Designing a small binder for SycN

A tryptophan offers its broad, flat ring from a helix of SycN, a type III secretion chaperone from Actinomycetota. Nearby lie hydrophobic side chains and several arginines, and this surface is the target for a 93-residue minibinder. All the structures and binding outcomes here come from computation, and none has been measured.

Target: MTRDASAIVDSYIAALQGEARRVAPGEWGLTVDAAGWPLHVGVAIRDGLLRAQGEVVGAGRLPPETLLRWNRGLPLVRFTHTSAGAVWVEGDLPLAAVSPDRLDRFLGLLVRVATQAREAAAG

Starting binder: QIKSFEDKKEEKEFEEFFKYNFSLQEYKKVQELLKKMKKILKKKKSKKDKKELDKYFKKLLKFLEYLYKKNKISKKEYEKAKKKAIEIYKKAQ

Each trial makes a few swaps in the reference, the best design so far. Swapped residues always belong to the binder, and the partners they touch belong to the target.

Which is predicted to bind more strongly, the starting design or one with F14I, Y20F and L24M? Phe14 rests on Trp70, and Tyr20 hydrogen-bonds through its backbone to Arg112. Leu24 nestles among Tyr12, Leu107 and Val111, its backbone bonded to Asp104.

Prediction: The starting design, which remains the reference. The variant cannot be placed reliably on the target, so contacts cannot identify a culprit.

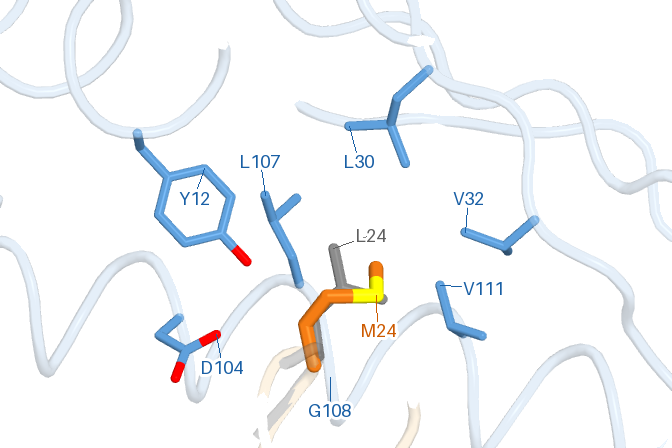
L24M near the target's Tyr12, Leu107 and Val111, with the old side chain gray, the new one orange and target residues blue. Here and below, any dashes link polar atoms that lie close in one sampled model; some don't hold up in repeat predictions, and the text doesn't count them.

Would E13N, F17I and N21D be a gain or a loss? Glu13 has no steady partner, Phe17 leans on Gln116, and loop residue Asn21 only grazes Arg105 and its neighbors.

Prediction: A gain, and this becomes the reference. Asp21 forms a salt bridge with Arg105, while Ile17 keeps Gln116 and adds packing and a backbone hydrogen bond with Arg112. Asn13 just brushes Gln116. A negative charge beside an arginine plausibly helps, though the credit cannot be divided.

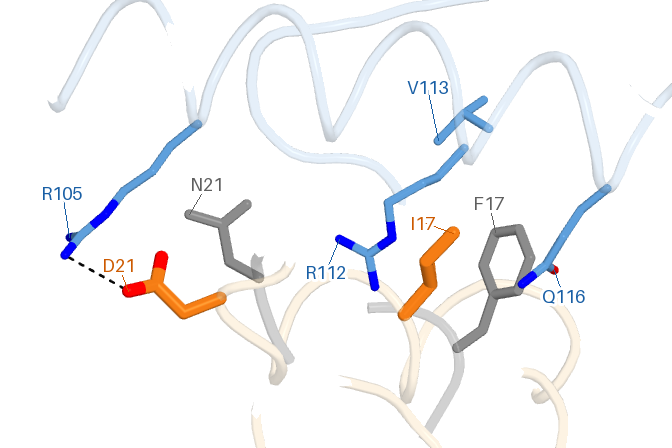
F17I and N21D with the target's Arg105, Arg112 and Gln116.

Would I regret ordering F14L with Q25R? Phe14 now lies against Trp70, Leu74, Phe79, Val113 and Gln116. Gln25, early in helix 2, touches Asp104 and bonds to it through the backbone.

Prediction: Not really; modelled binding is unchanged and the reference stays. Leu14 keeps only Trp70 and Gln116, while Arg25 retains the backbone bond and reaches Tyr12. An aromatic ring seems optional at position 14.

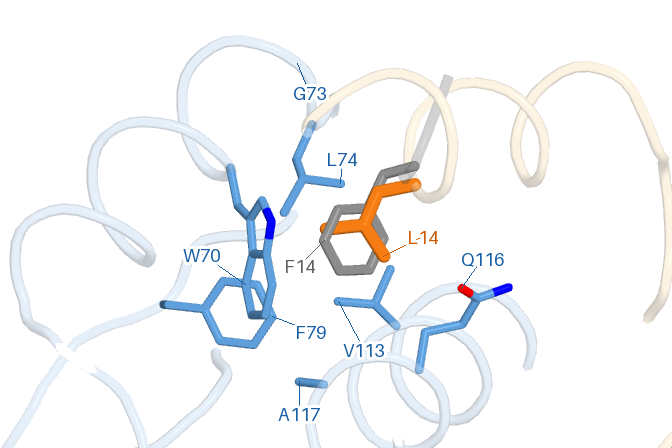
F14L beside the target's Trp70, Leu74, Phe79 and Gln116.

How do Q25R, K28A and E77K rank against the reference? Gln25 sits on Asp104. Lys28 lies across Leu16 and Val32 and bonds to Gln17's backbone, and Glu77 in helix 4 pairs with Arg112.

Prediction: They look equivalent, so the swaps are dropped. Arg25 forms a salt bridge with Asp104, Lys77 pairs with Glu119 instead of Arg112, and Ala28 largely loses touch. Gains and losses may cancel.

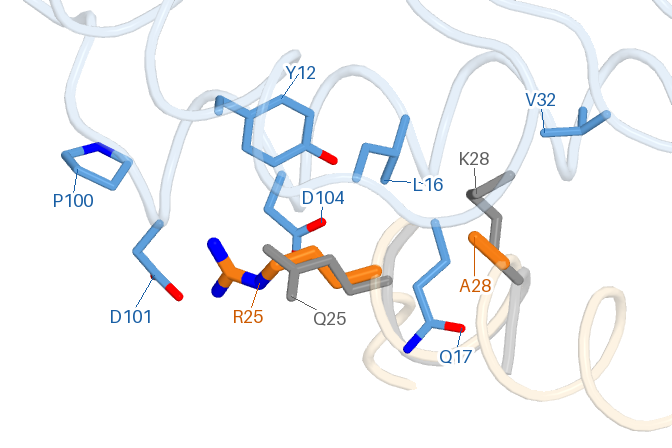
Q25R and K28A near the target's Tyr12, Leu16, Val32 and Asp104.

Are F14M, K28I and L60I a gain or a loss? Phe14 covers the Trp70 patch, Lys28 meets Leu16, Gln17 and Val32, and Leu60 in helix 3 has no lasting target contact.

Prediction: Neither, and the reference holds. Met14 covers much of the same patch, Ile28 lies against the lysine's former partners, and Ile60 makes no contact. Similar coverage may explain the tie.

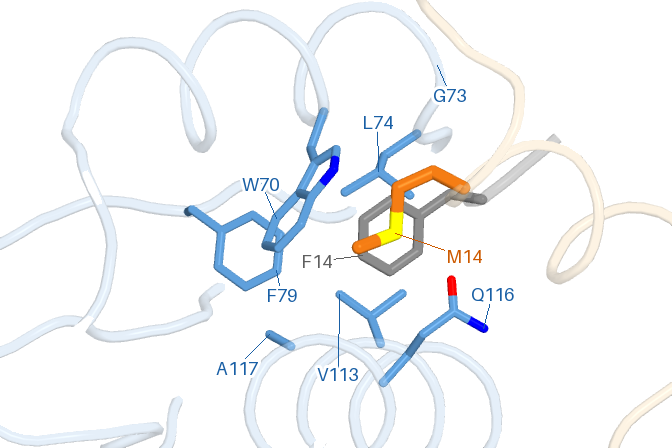
F14M among the target's Trp70, Leu74, Phe79 and Gln116.

Would I regret E11W, F22E and S23R? Glu11 pairs with Arg72. In the loop, Phe22 rests against Arg112 and Ser23 hydrogen-bonds to Asp104.

Prediction: Probably; computed binding gets far worse and the swaps are discarded. No dependable complex emerges. Charging the loop's hydrophobic position or crowding its small serine could be responsible, but so could the bulky tryptophan.

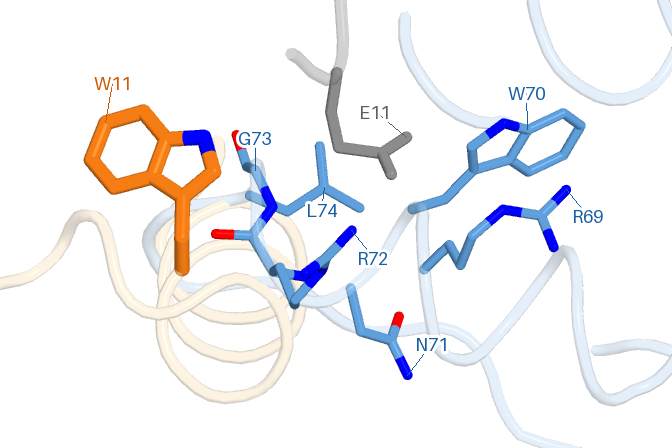
E11W near the target's Arg69, Trp70 and Arg72.

Which is expected to be stronger, the reference or E11M with F22L? Again, Glu11 pairs with Arg72 and Phe22 lies on Arg112.

Prediction: Neither, so the reference stays. Met11 trades the salt bridge for packing against Arg72, and Leu22 still meets Arg112. That salt bridge appears dispensable.

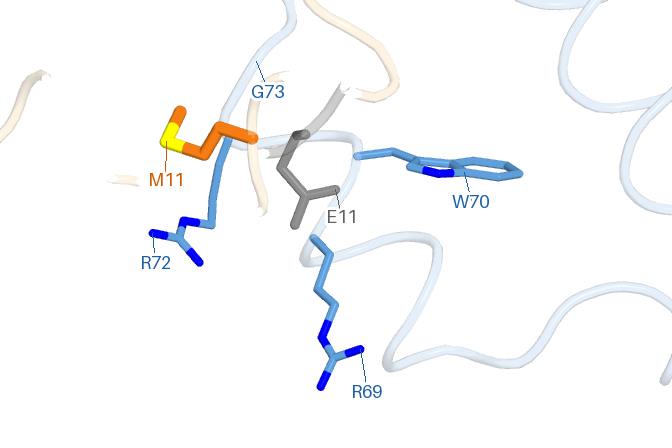
E11M beside the target's Trp70 and Arg72.

Would F22L with K80H help or hurt? Phe22 touches Arg112, and Lys80 in helix 4 forms a salt bridge with Glu119.

Prediction: Neither, and both are set aside. His80 only skims Glu119, at no evident cost. Leu22 again keeps its contact, suggesting that the arginine's long stem accepts either hydrophobic partner.

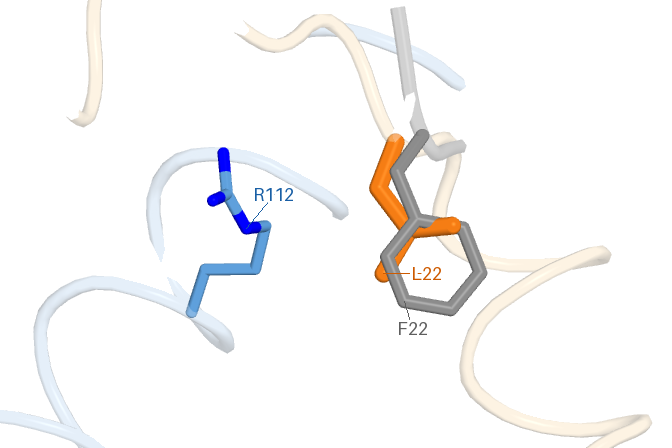
F22L next to the target's Arg112.

Is F14R with Y27F an order I'd regret? Phe14 occupies the Trp70 patch. Tyr27 in helix 2 lies against Val111 and Arg112 and hydrogen-bonds to Thr115 and the backbone of Asp33.

Prediction: Probably; modelled binding weakens and the reference stands. The binder shifts, and Arg14 leaves the patch to graze Arg72. Phe27 keeps its packing but, lacking a hydroxyl, loses the hydrogen bonds. Either a charge at a greasy site or the missing hydroxyl could explain the drop.

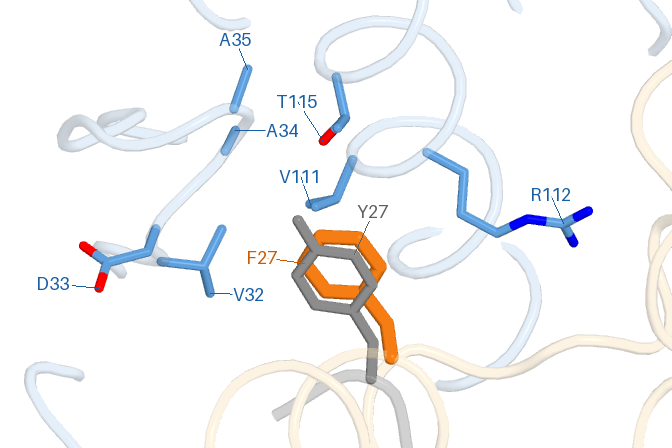
Y27F with the target's Asp33, Val111, Arg112 and Thr115.

Where do E11Y, L24I and Q25N rank? Glu11 pairs with Arg72, and Leu24 sits among Tyr12, Leu16, Leu107 and Val111. The backbones of Leu24 and Gln25 both bond to Asp104.

Prediction: The reference is expected to bind much more strongly and is kept. The variant finds no convincing position. Isoleucine branches nearer the backbone than leucine and may fit the pocket poorly, though it is not tested alone.

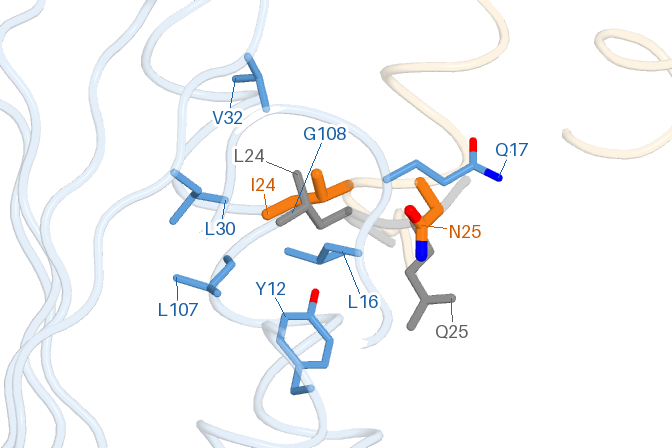
L24I and Q25N near the target's Tyr12, Leu16 and Leu107.

Are E10I and F18Y a gain or a loss? Both sit in helix 1, where Glu10 currently has no steady partner and Phe18 touches Gly73 and Pro75.

Prediction: Neither, so nothing carries forward. Ile10 brushes Gly73 and Tyr18 stays on Pro75. These look like tolerant edge positions.

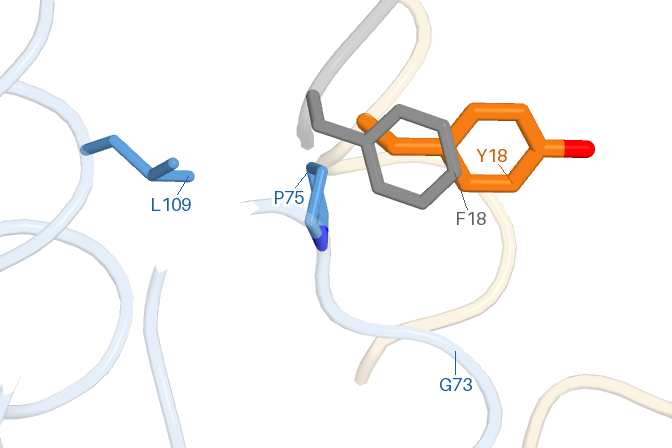
F18Y beside the target's Gly73 and Pro75.

Would I regret D7L with E32P? Asp7 in helix 1 makes no lasting contact, and Glu32 in helix 2 just reaches Gln17.

Prediction: Probably; computed binding falls sharply and the pair is rejected. Leu7 reaches Trp70 and Gln116, but the binder moves and its Phe14 loses Trp70 and Phe79. Pro32 has no steady partner. Proline may distort helix 2, or the leucine may pull helix 1 out of place.

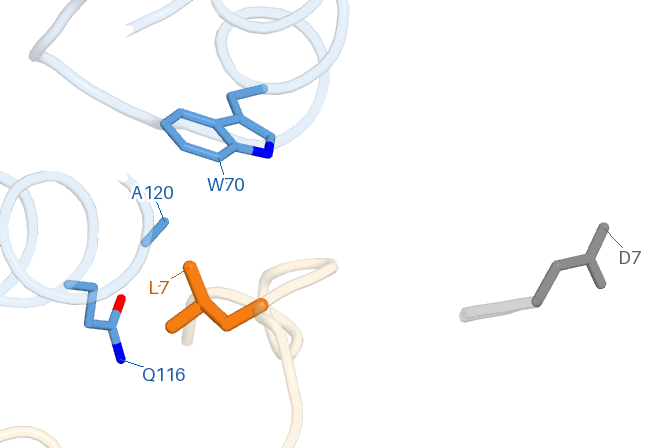
D7L with the target's Trp70, Gln116 and Ala120.

Which wins, the reference or L24A with Y27L? Leu24 fills the pocket by Tyr12 and Leu107, and Tyr27 bonds to Asp33 and Thr115.

Prediction: The reference, by a wide margin. The variant has no trustworthy placement. Alanine would leave the pocket underfilled and leucine cannot supply the tyrosine's hydroxyl, so both are plausible causes.

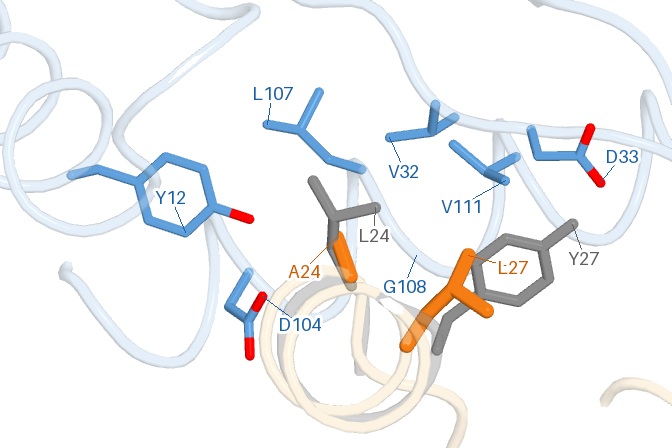
L24A and Y27L near the target's Tyr12, Asp33, Leu107 and Val111.

Would D7Y with K28I be a gain or a loss? Asp7 has no steady partner, while Lys28 spans Leu16 and Val32 and bonds to Gln17.

Prediction: A gain, and both swaps enter the reference. Ile28 lies against Leu16, Gln17 and Val32, and the binder's Leu24 now also reaches Leu30. Tyr7 makes no steady contact here. Since K28I also appeared in an earlier tie, the contacts do not fully explain the improvement.

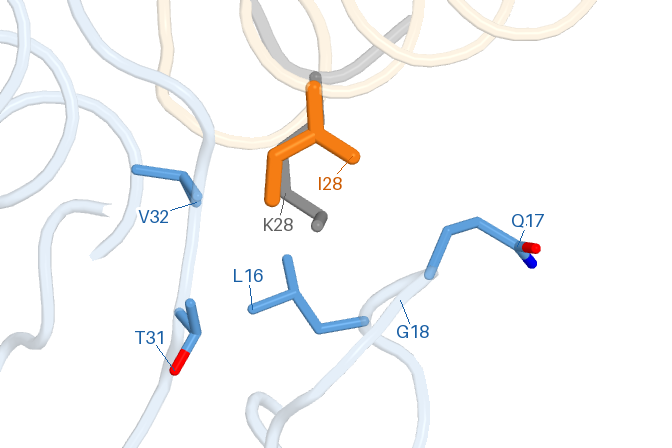
K28I with the target's Leu16, Gln17 and Val32.

Would I regret F14M with S23T? Phe14 covers the Trp70 patch, and Ser23 touches and hydrogen-bonds to Asp104.

Prediction: No, modelled binding improves, and this is the new reference. Met14 gives up Val113 but reaches Ala117, and Thr23 keeps the bond to Asp104. Flexible methionine may suit the patch, but it too featured in a tie, so the threonine or the changed background may matter.

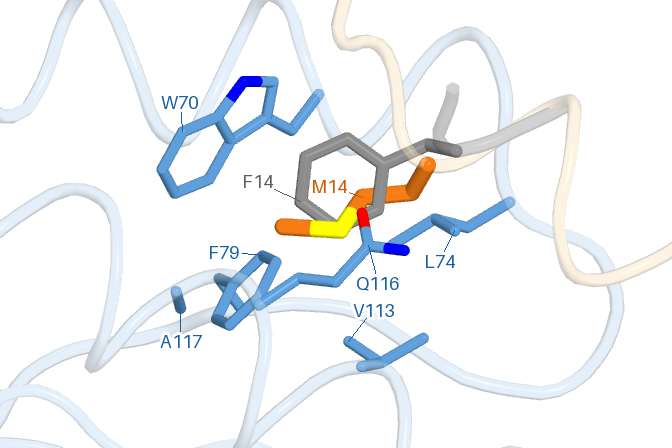
F14M among the target's Trp70, Phe79, Val113 and Ala117.

How do E11D and K76H compare with the reference? Neither Glu11 nor Lys76, in helix 4, has a steady partner at this point.

Prediction: They look equivalent and are left out. Asp11 touches Trp70 and His76 grazes Gln116, contacts that are probably too peripheral to matter.

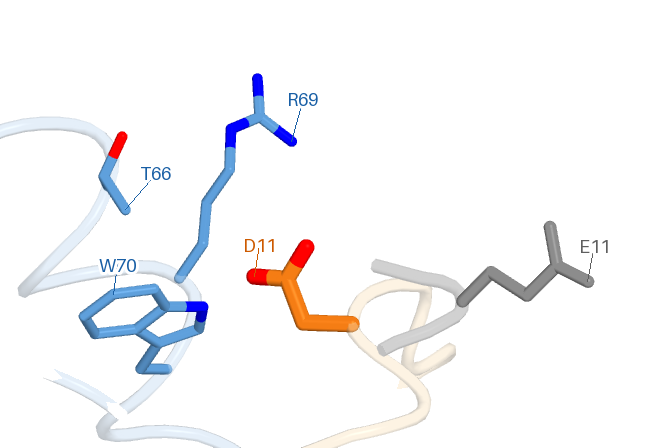
E11D near the target's Thr66, Arg69 and Trp70.

Is Y20R with K91A a gain or a loss? Tyr20 bonds through its backbone to Arg112, and Lys91 in helix 4 does not engage the target.

Prediction: A loss, so the reference stays. Arg20 keeps the backbone bond and Ala91 makes no contact, though the binder's Ile17 loses Val113. The contacts explain little. A positive charge near Arg112 may be unwelcome, or the tyrosine may support the loop.

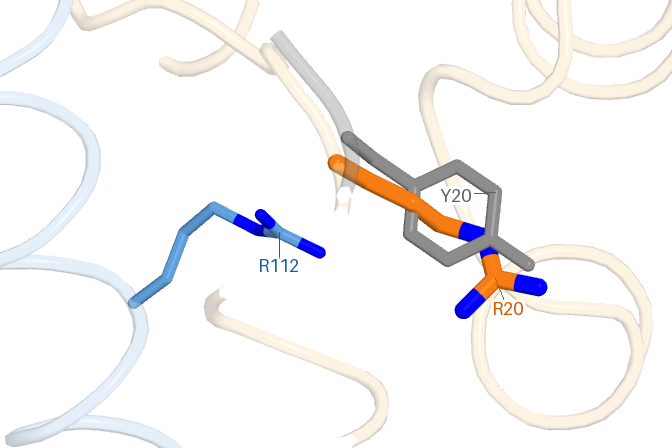
Y20R beside the target's Arg112.

Would I regret F18A, E79K and A81Y? Phe18 rests on Pro75, while Glu79 and Ala81 in helix 4 have no steady partners.

Prediction: No, computed binding improves and all three are kept. Ala18 still meets Pro75, Tyr81 brushes Thr115, and Lys79 makes no contact. The binder's Glu10, Glu11 and Met14 gain Ala120, Trp70 and Val113 respectively. Perhaps the smaller alanine lets helix 1 settle closer, though no trial isolates it.

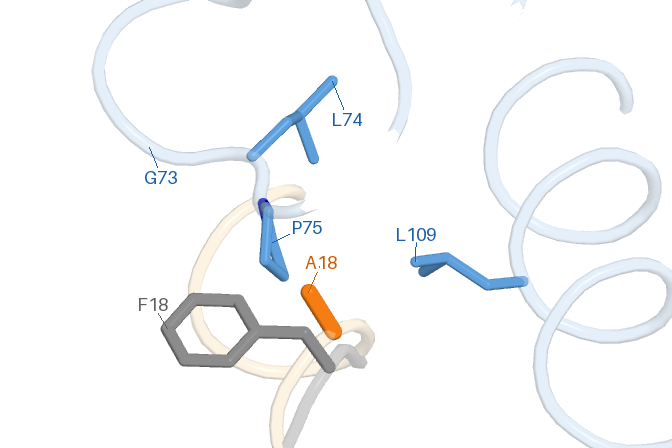
F18A near the target's Gly73, Leu74 and Pro75.

That design is the best overall, with a confidently modelled interface and far better predicted binding than the start. It carries D7Y, E13N, F14M, F17I, F18A, N21D, S23T, K28I, E79K and A81Y.

Final binder: QIKSFEYKKEEKNMEEIAKYDFTLQEYIKVQELLKKMKKILKKKKSKKDKKELDKYFKKLLKFLEYLYKKNKISKKEYKKYKKKAIEIYKKAQ

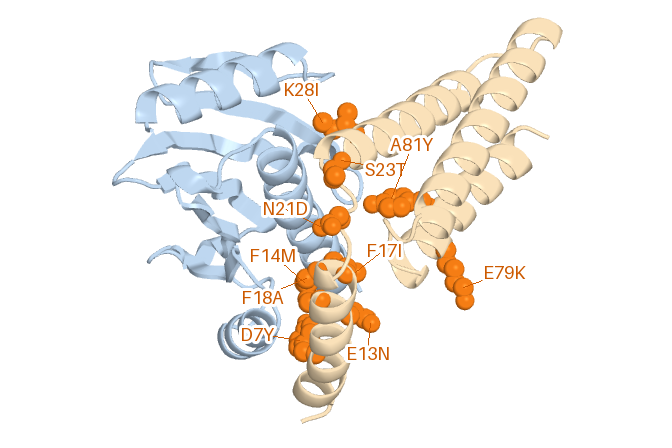
The final complex, with the target pale blue, the binder pale orange and side chains that differ from the start as orange spheres.

For this target, the predictions favor hydrophobic anchors joined by a loop that complements its charges. Binder position 14 suits methionine, phenylalanine or leucine against the target's Trp70. Position 24 favors leucine in the pocket by the target's Tyr12, Leu107 and Val111, and position 27 favors a tyrosine that bonds to Asp33 and Thr115. Every variant changing 24 or 27 is predicted to bind worse, although always with other swaps present.

Between these anchors, the models favor isoleucine at 17 and a hydrophobic residue at 22 against the target's Arg112, tyrosine at 20, aspartate at 21 facing Arg105, and a small hydroxyl side chain at 23 for Asp104. Alanine at 18 and isoleucine at 28 serve at the edges, and the salt bridges from binder positions 11, 77 and 80 look negotiable. The predictions counsel against arginine at 14, 20 or 23, glutamate at 22, a large aromatic at 11 and proline within helix 2, with the caution that each was seen only alongside other swaps.